An antibody Fv against a Christensenella transposon-transfer assisting protein

The surface covered by this antibody was made of helical stretches and the short loop between them, with acidic side chains, a few basic ones and some exposed hydrophobic patches. It belonged to a transposon-transfer assisting protein from Christensenella, of which the sequence here may be a single domain.

The target sequence: MEYFTVEETNLICIYDIRTRAGLLRDLYAATEDVYDPELLEVFKAVIHKLEGLTDGEYLELAPGLVPADDLEVDA

The starting Fv, heavy and light chains: VH: EVQLVESGGGLIQPGGSLRLSCAASGLTVSDYGMSWVRQAPGKGLEWVSVLRTSGSTYYAGSVKGRFTISRDNSKNTLYLQMNSLRAEDTAVYYCARQTEISSMDVWGQGTTVTVSS VL: DIQMTQSPSSLSASVGDRVTITCRASQSIYSVLNWYQQKPGKAPKLLIYAADLLKSGVPSRFSGSGSGTDFTLTISSLQPEDFATYYCQQGYNRDSLTFGPGTKVDIK

In silico complex, binder last:
Amino acid sequence: MEYFTVEETNLICIYDIRTRAGLLRDLYAATEDVYDPELLEVFKAVIHKLEGLTDGEYLELAPGLVPADDLEVDA
Amino acid sequence: EVQLVESGGGLIQPGGSLRLSCAASGLTVSDYGMSWVRQAPGKGLEWVSVLRTSGSTYYAGSVKGRFTISRDNSKNTLYLQMNSLRAEDTAVYYCARQTEISSMDVWGQGTTVTVSS
Amino acid sequence: DIQMTQSPSSLSASVGDRVTITCRASQSIYSVLNWYQQKPGKAPKLLIYAADLLKSGVPSRFSGSGSGTDFTLTISSLQPEDFATYYCQQGYNRDSLTFGPGTKVDIK
């Protein structure tokens, strides 16, 4: 069972995923520039899911965050 | 450190013209959507106009054809040219920075326009 | 134009009370709904954008919810400095923004 959808994972992997706090900061900064309402909903879904995690829970999920079209191994 | 300062308000008779200015510091007006919002005495907020980064302009129906929003990049200043003023244009006029999701996250303190015969 | 309504038009509450203000749009605006606080003689201040995202520096007792047509601003424990008028504003129609009529909150 995937915690994030494919769409959400692809969004997340645009940003620095090393820490939950850093990712949240980058996502909050980006949302003010998102005028497409459907894309805004993806941003908000990711933000709310991240806010529902502890830092430790996030670090357990982070190795699995690989975009569908990226074949390189993430650290 | 970001600041917007409006000026140019005053008392004017119906049919007159007035130009409001909004001087910006800590931000570059050409980098953002910039808007005017007004508030009549004892009333709520009414959006008036926006100048988007593209240069496109939009106006509330109540002011379209009478008001013109513009900017002077060399002075880092937004303007609202108001022509054919009416009593119902009496308000405090705020300038604001408008984000792409159309939130207004920086506001000036306003300048008062009174249109009275 | 998208018509915005707010309820109630005014209320009085005590320090520590939970306060809820509602905002309704005449058509779906998805989550493109912003909330502002305005104190007498002052400019409005953005509290919440995109229905439920808290602006940096805004106290966590403020929260937003809703999507589509029905939206809520909640103050979980009212403070004396929260005396103000609150406005919702739709940003979905980028060519013609509209504000709600405002809700005045008085502190007893």
């Amino acid at each position: 069972m995937e915690y994030f959808t494919v769409e959400e994972t692809n969004l997340i992997c645009i940003y620095d995923i090393r820490t939950r706090a850093g990712l949240l900061r980058d996502l909050y900064a980006a949302t003010e520039d998102v005028y497409d309402p459907e894309l805004l909903e993806v941003f908000k879904a990711v933000i709310h899911k991240l806010e529902g995690l502890t830092d430790g829970e996030y670090l357990e999920l982070a190795p699995g965050l690989v975009p569908a079209d990226d074949l390189e191994v993430d650290a | 450190e970001v600041q917007l300062v409006e000026s140019g308000g005053g008392l004017i008779q119906p049919g007159g013209s007035l130009r409001l200015s909004c001087a910006a510091s800590g931000l570059t007006v050409s980098d953002y959507g910039m808007s005017w919002v007004r508030q009549a005495p004892g009333k709520g907020l009414e959006w008036v106009s926006v100048l988007r980064t593209s240069g496109s302009t939009y106006y509330a129906g109540s002011v379209k054809g009478r008001f013109t929003i513009s900017r002077d990049n060399s002075k880092n200043t937004l303007y609202l040219q108001m022509n054919s003023l009416r009593a119902e244009d009496t308000a405090v006029y705020y300038c604001a920075r408008q984000t792409e999701i159309s939130s207004m996250d920086v506001w000036g303190q306003g300048t008062t326009v009174t249109v009275s015969s | 134009d998208i018509q915005m309504t707010q309820s109630p038009s005014s209320l009085s509450a005590s320090v520590g009370d939970r306060v809820t203000i509602t905002c309704r749009a005449s058509q779906s605006i998805y989550s493109v709904l912003n909330w502002y606080q305005q104190k007498p003689g002052k400019a409005p201040k953005l509290l919440i954008y995109a229905a439920d995202l808290l602006k940096s520096g805004v106290p966590s007792r403020f929260s937003g919810s809703g999507s589509g047509t029905d939206f809520t601003l909640t103050i979980s424990s009212l403070q004396p400095e929260d005396f103000a008028t609150y406005y919702c504003q739709q940003g979905y129609n980028r060519d013609s923004l509209t504000f709600g009529p405002g809700t005045k909150v008085d502190i007893k």

All structures and outcomes came from a structure prediction model, and none was tested experimentally. Residues were numbered sequentially along each chain, without a standard antibody scheme.

At the start, heavy CDR-H3 lay against target Glu32, light CDR-L2 faced the helical surface around target Lys44, and light CDR-L1 and CDR-L3 reached the target loop at Tyr35 and neighboring Pro37. Each variant was compared with the parent, meaning the best design up to that point.

The first change was light Tyr92Phe, in CDR-L3, where the tyrosine rested against target Pro37. The score was essentially unchanged, and the parent was kept. Phenylalanine made the same contact, suggesting that the hydroxyl added little.

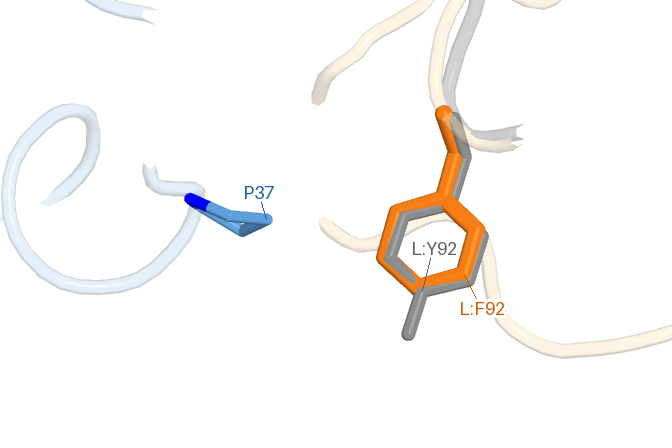
Light Tyr92Phe beside target Pro37, with the old side chain in gray, the new one in orange and target residues in blue. Only one of the repeated predictions is pictured each time, with dashes for its possible hydrogen bonds; some don't hold up in repeat predictions, and the text doesn't count them.

Light Tyr30Val replaced another ring that touched target Pro37, this one in CDR-L1. The variant came out about level with the parent and was not adopted. Valine still met Pro37 and also reached target Glu41, while light Ser31 lost its packing against target Lys44. An aromatic ring seemed dispensable here.

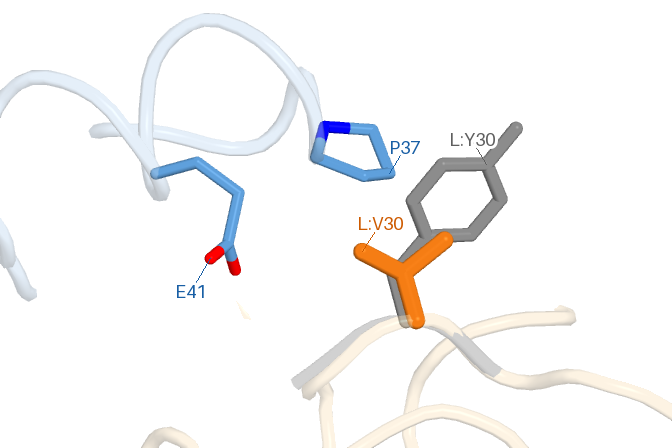
Light Tyr30Val with target Pro37 and Glu41.

In CDR-L2, light Ala51Trp changed a residue that only grazed target Lys44. By the score, this variant was inferior. The model could not place it confidently on the target. Perhaps the bulky indole disturbed its neighbors, light Ala50 and Asp52, both of which held Lys44.

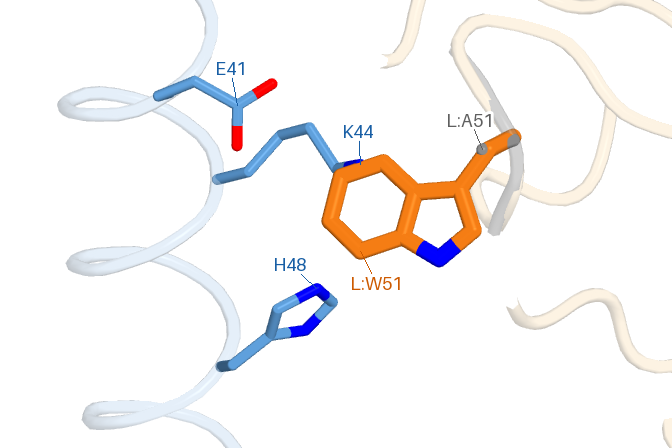
Light Ala51Trp laid onto the parent's pose, with target Glu41, Lys44 and His48.

Further along that loop, light Leu54Val shortened a side chain that scarcely reached target Tyr28. The score hardly moved, so the parent stayed. Valine was just as marginal a contact, as expected at the edge of an interface.

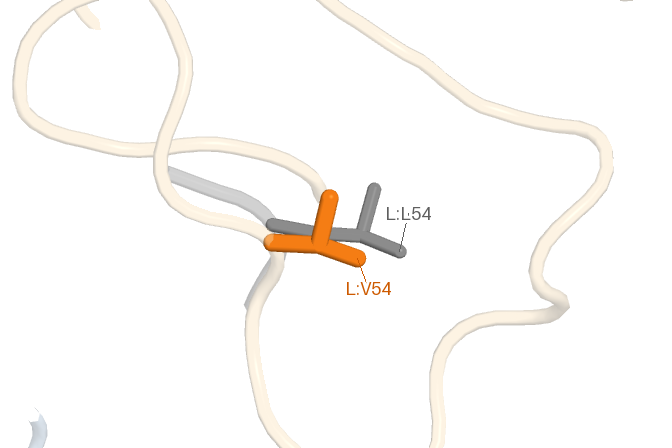
Light Leu54Val, with no target residue near enough to be drawn.

Light Ser31Gly removed a CDR-L1 side chain from a residue that hydrogen bonded to target Glu41 and Lys44 and lay against the lysine. The result was inferior to the parent. No reliable pose emerged, possibly because the serine hydroxyl had helped locate the loop against those two charged residues.

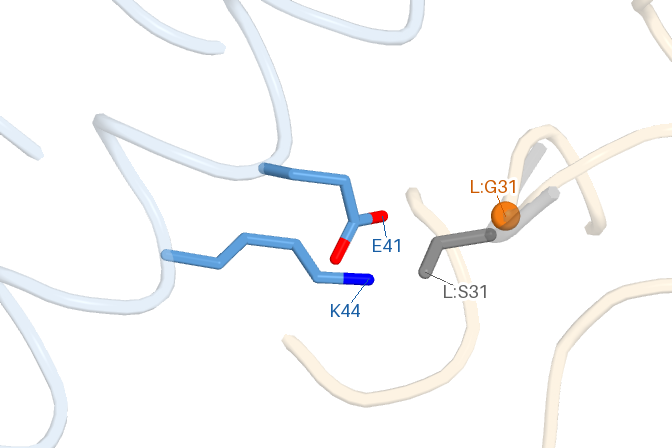
Light Ser31Gly with target Glu41 and Lys44.

On the heavy chain, Thr99Lys altered a CDR-H3 residue that leaned on target Glu32. This variant was superior by the score and became the parent. Lysine kept the contact and added a salt bridge to Glu32, although the bridge did not appear in every later model. A positive charge plausibly suited this spot, since heavy Asp105 put a second negative charge close to the glutamate.

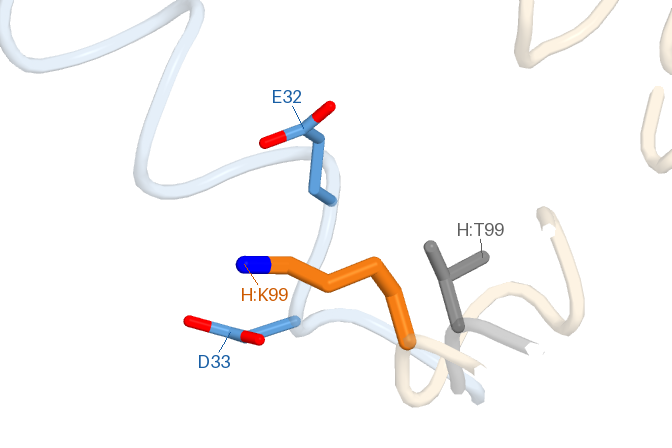
Heavy Thr99Lys with target Glu32 and Asp33.

Light Tyr49Phe concerned a framework residue just before CDR-L2. The tyrosine lay across target Tyr28, Thr31 and Glu32 and hydrogen bonded to the backbone of Tyr28. The score rated the variant superior, and it was carried forward with heavy Lys99. Phenylalanine retained all three packing contacts without the hydrogen bond. The ring was apparently what counted, and a hydroxyl may have cost more to bury than its bond repaid.

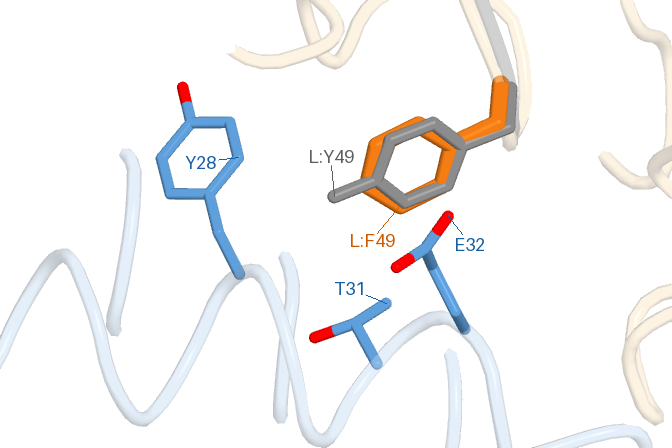
Light Tyr49Phe with target Tyr28, Thr31 and Glu32.

Light Ser31Leu returned to the serine that bonded to target Glu41 and Lys44. It proved far inferior by the score. Leucine touched both residues but formed neither hydrogen bond, and light Lys55 picked up a contact with target Glu32. A hydrophobic side chain between two charges probably shielded them from water while offering no polar partner in return.

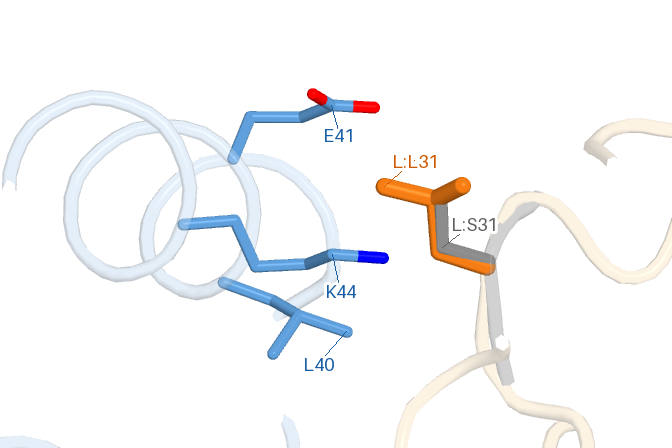
Light Ser31Leu with target Leu40, Glu41 and Lys44.

Heavy Ser103Lys changed a CDR-H3 residue that only brushed target Glu32. The score placed it far below the parent. Both the new lysine and heavy Lys99 formed salt bridges to Glu32, and contacts appeared from heavy Glu100 to target Val34 and from light Leu53 to target Lys44. But heavy Glu100 and Ile101 lost their backbone hydrogen bonds to Glu32, and Ile101 no longer packed against it. The long side chain seemed to have gained a charge pair at the expense of the loop's fit.

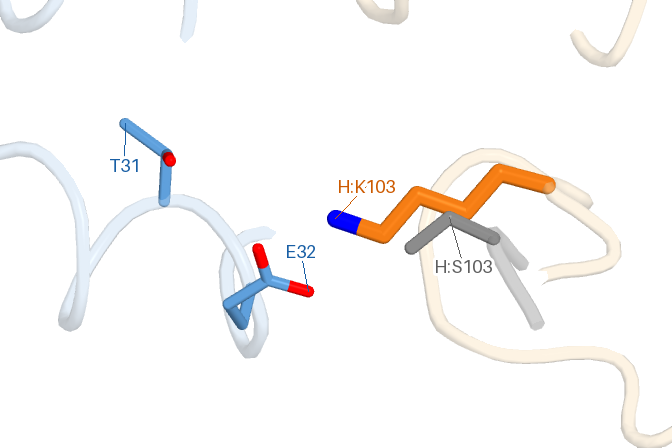
Heavy Ser103Lys with target Thr31 and Glu32.

In CDR-L3, light Arg94Asp reversed the charge of a residue that lay against target Tyr35. This variant was far inferior. Aspartate kept no consistent contact with the target. It was probably too short to reach the ring, and its charge was a poor match for a loop that included target Asp36.

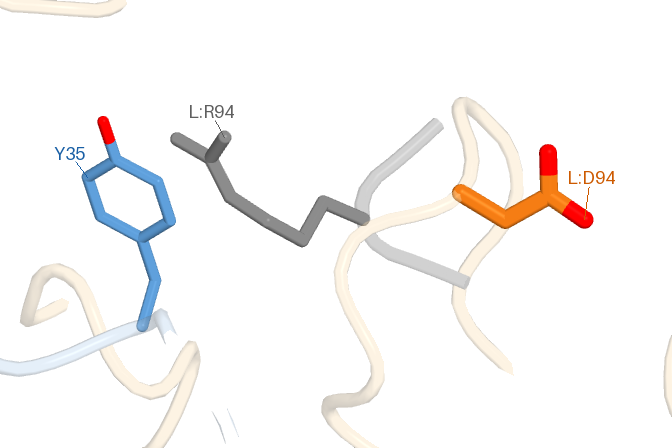
Light Arg94Asp with target Tyr35.

Light Leu53Pro replaced the CDR-L2 leucine that nestled against target Tyr28, Thr31 and Ile47. By the score it was greatly inferior. Proline held on to Tyr28 alone. The likely cost was the uncovered hydrophobic patch, though proline may also have strained the loop's backbone.

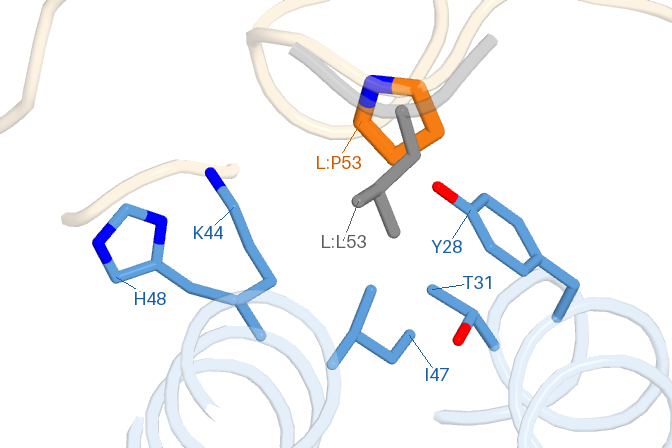
Light Leu53Pro with target Tyr28, Thr31, Lys44, Ile47 and His48.

Light Tyr30Thr revisited the tyrosine on target Pro37. The score was about even, and the parent remained. Threonine preserved the proline contact, as valine had, so this position appeared to accept smaller side chains, polar or not.

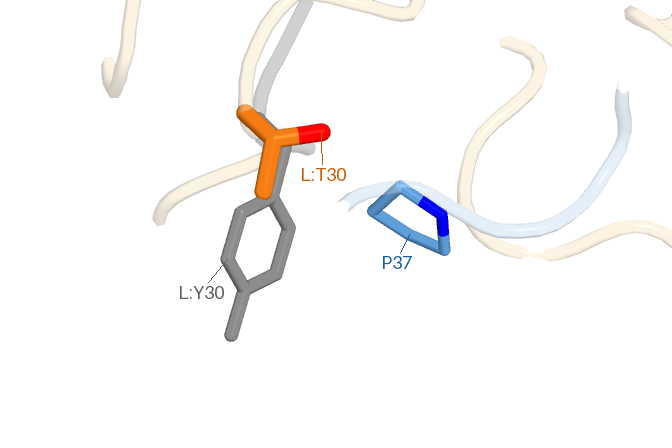
Light Tyr30Thr with target Pro37.

Heavy Ser103Gly took away the small side chain at the fringe of target Glu32. The variant scored as inferior. Glycine had no lasting target contact, and the loop's other contacts shifted. Heavy Lys99 stopped packing against Glu32 and paired with target Asp33, heavy Ile101 met target Val34, and heavy Ser102 met Glu32. Heavy Glu100 lost both its backbone bond to Glu32 and its contact with Asp33. Since lysine had also broken that bond, Ser103 probably helped set the shape of CDR-H3.

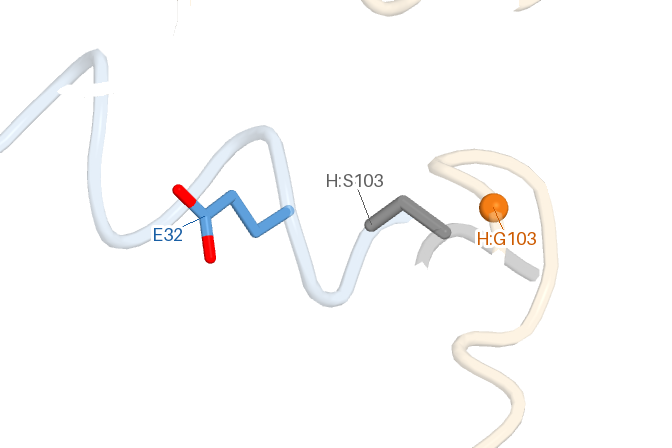
Heavy Ser103Gly with target Glu32.

Light Asp52Leu changed the CDR-L2 residue that formed a salt bridge with target Lys44 and a hydrogen bond with target His48. The outcome was far inferior by the score. The model found no trustworthy pose. Leucine, similar in size but nonpolar, could supply neither interaction, which suggested that the carboxylate was an anchor.

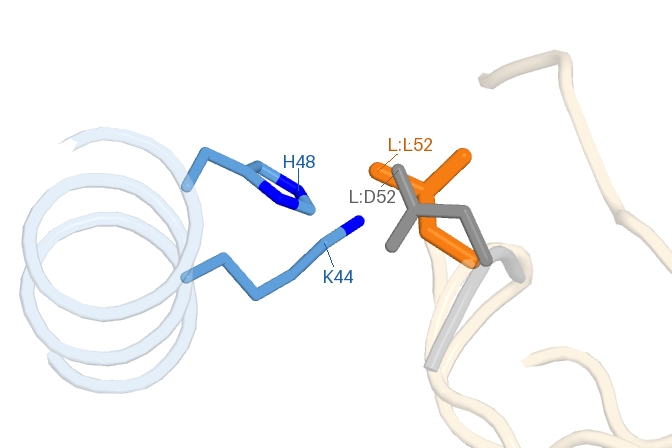
Light Asp52Leu laid onto the parent's pose, with target Lys44 and His48.

Light Ser31Gly was then tried on the current parent, where the serine still bonded to target Glu41 and Lys44. Once more it was inferior. This time there was a pose, in which glycine only skimmed target Leu40, Glu41 and Lys44, while light Leu53 gained a contact with Lys44. The missing hydrogen bonds were the common thread with the leucine variant, and the likeliest explanation.

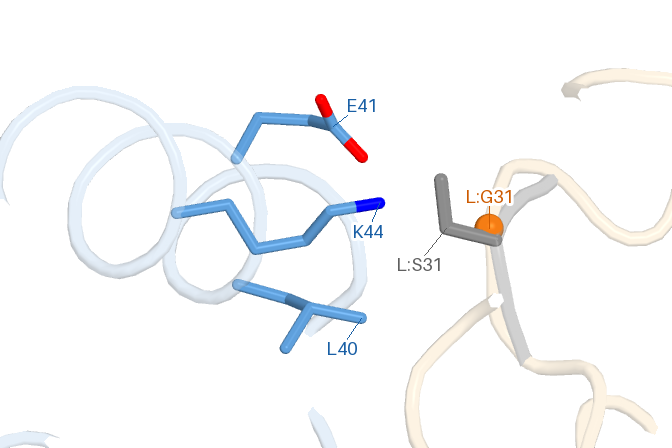
Light Ser31Gly with target Leu40, Glu41 and Lys44.

Next door in CDR-L1, light Val32Phe enlarged a residue that made only a glancing contact with target Leu40. The score judged it superior, and it became the new parent. The ring packed against target Tyr35, Asp36, Pro37 and Leu40, apparently filling space that valine had left open. Light Tyr92 lost its contact with Pro37, and the salt bridge from heavy Lys99 to target Glu32 reappeared.

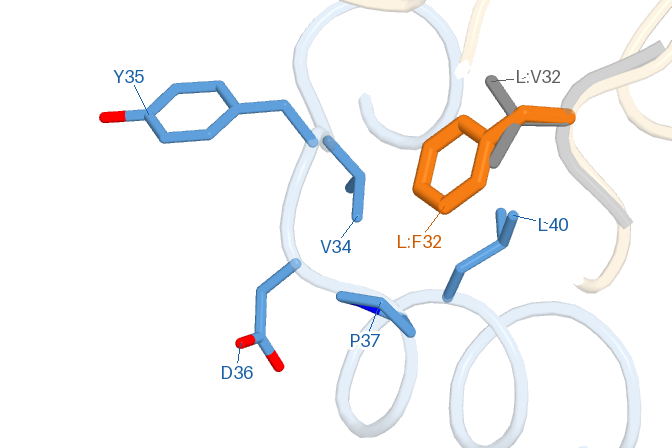
Light Val32Phe with target Val34, Tyr35, Asp36, Pro37 and Leu40.

Light Phe49Tyr restored the hydroxyl to the ring that covered target Tyr28, Thr31 and Glu32. Against this parent, it was far inferior by the score. The binder was modelled in a different pose, with the tyrosine hydrogen bonded to target Glu51 and away from its former partners. This agreed with the earlier preference for phenylalanine, but the contacts did not explain why one hydroxyl caused so large a shift.

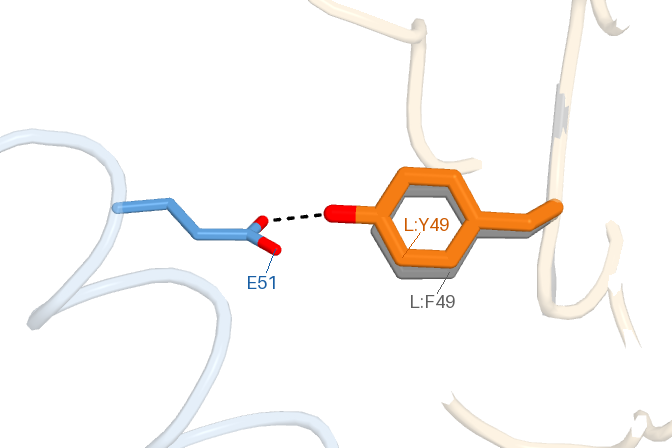
Light Phe49Tyr with target Glu51, showing the old binder laid onto the new pose.

Light Arg94Tyr put an aromatic ring in place of the arginine lying against target Tyr35. The variant was inferior, and the parent was retained. Like aspartate, tyrosine made no stable contact with the target. Arginine's flexible reach, its positive charge or both seemed to matter.

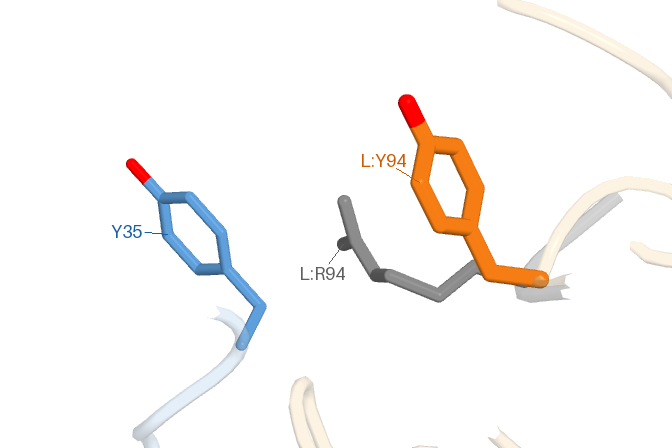
Light Arg94Tyr with target Tyr35.

The best design overall carried heavy Thr99Lys + light Tyr49Phe + light Val32Phe, each accepted in its own step. It was far superior to the start by the score, and its interface was predicted with confidence.

The final sequence: VH: EVQLVESGGGLIQPGGSLRLSCAASGLTVSDYGMSWVRQAPGKGLEWVSVLRTSGSTYYAGSVKGRFTISRDNSKNTLYLQMNSLRAEDTAVYYCARQKEISSMDVWGQGTTVTVSS VL: DIQMTQSPSSLSASVGDRVTITCRASQSIYSFLNWYQQKPGKAPKLLIFAADLLKSGVPSRFSGSGSGTDFTLTISSLQPEDFATYYCQQGYNRDSLTFGPGTKVDIK

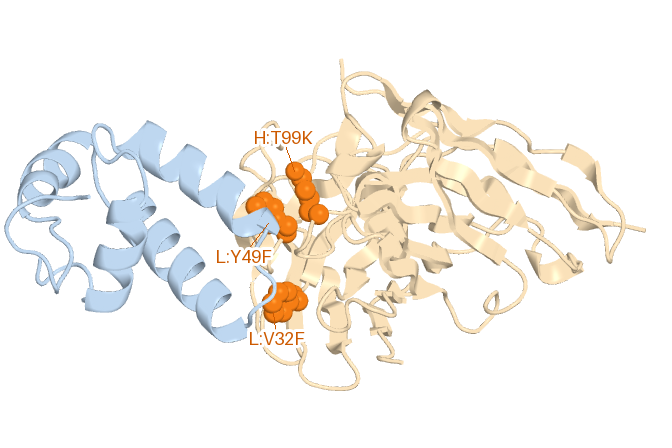
The whole final complex, with the target in pale blue, the binder in pale orange and the side chains that differ from the start as orange spheres.

For this target, the predictions favored hydrophobic cover on two patches. One was phenylalanine at light 49 with leucine at light 53, over target Tyr28, Thr31 and Ile47. The other was phenylalanine at light 32, against the stretch from target Tyr35 to Leu40, with arginine at light 94 also reaching Tyr35. Between these patches and along the helix, target Glu41, Lys44 and His48 called for short polar partners, serine at light 31 and aspartate at light 52, alongside the backbone bond from light Ala50 to Lys44. Target Glu32 was best served by lysine at heavy 99, the existing salt bridge from light Lys55, and backbone bonds from heavy Glu100 and Ile101, with serine kept at heavy 103. Light 30, 54 and 92 tolerated the changes tried.

The predictions weighed against replacing the polar anchors with leucine, and against glycine at light 31 or heavy 103, tryptophan at light 51, proline at light 53, a hydroxyl on the ring at light 49, and aspartate or tyrosine at light 94. They also disfavored an extra salt bridge when it came with the loss of the backbone pairing between CDR-H3 and target Glu32.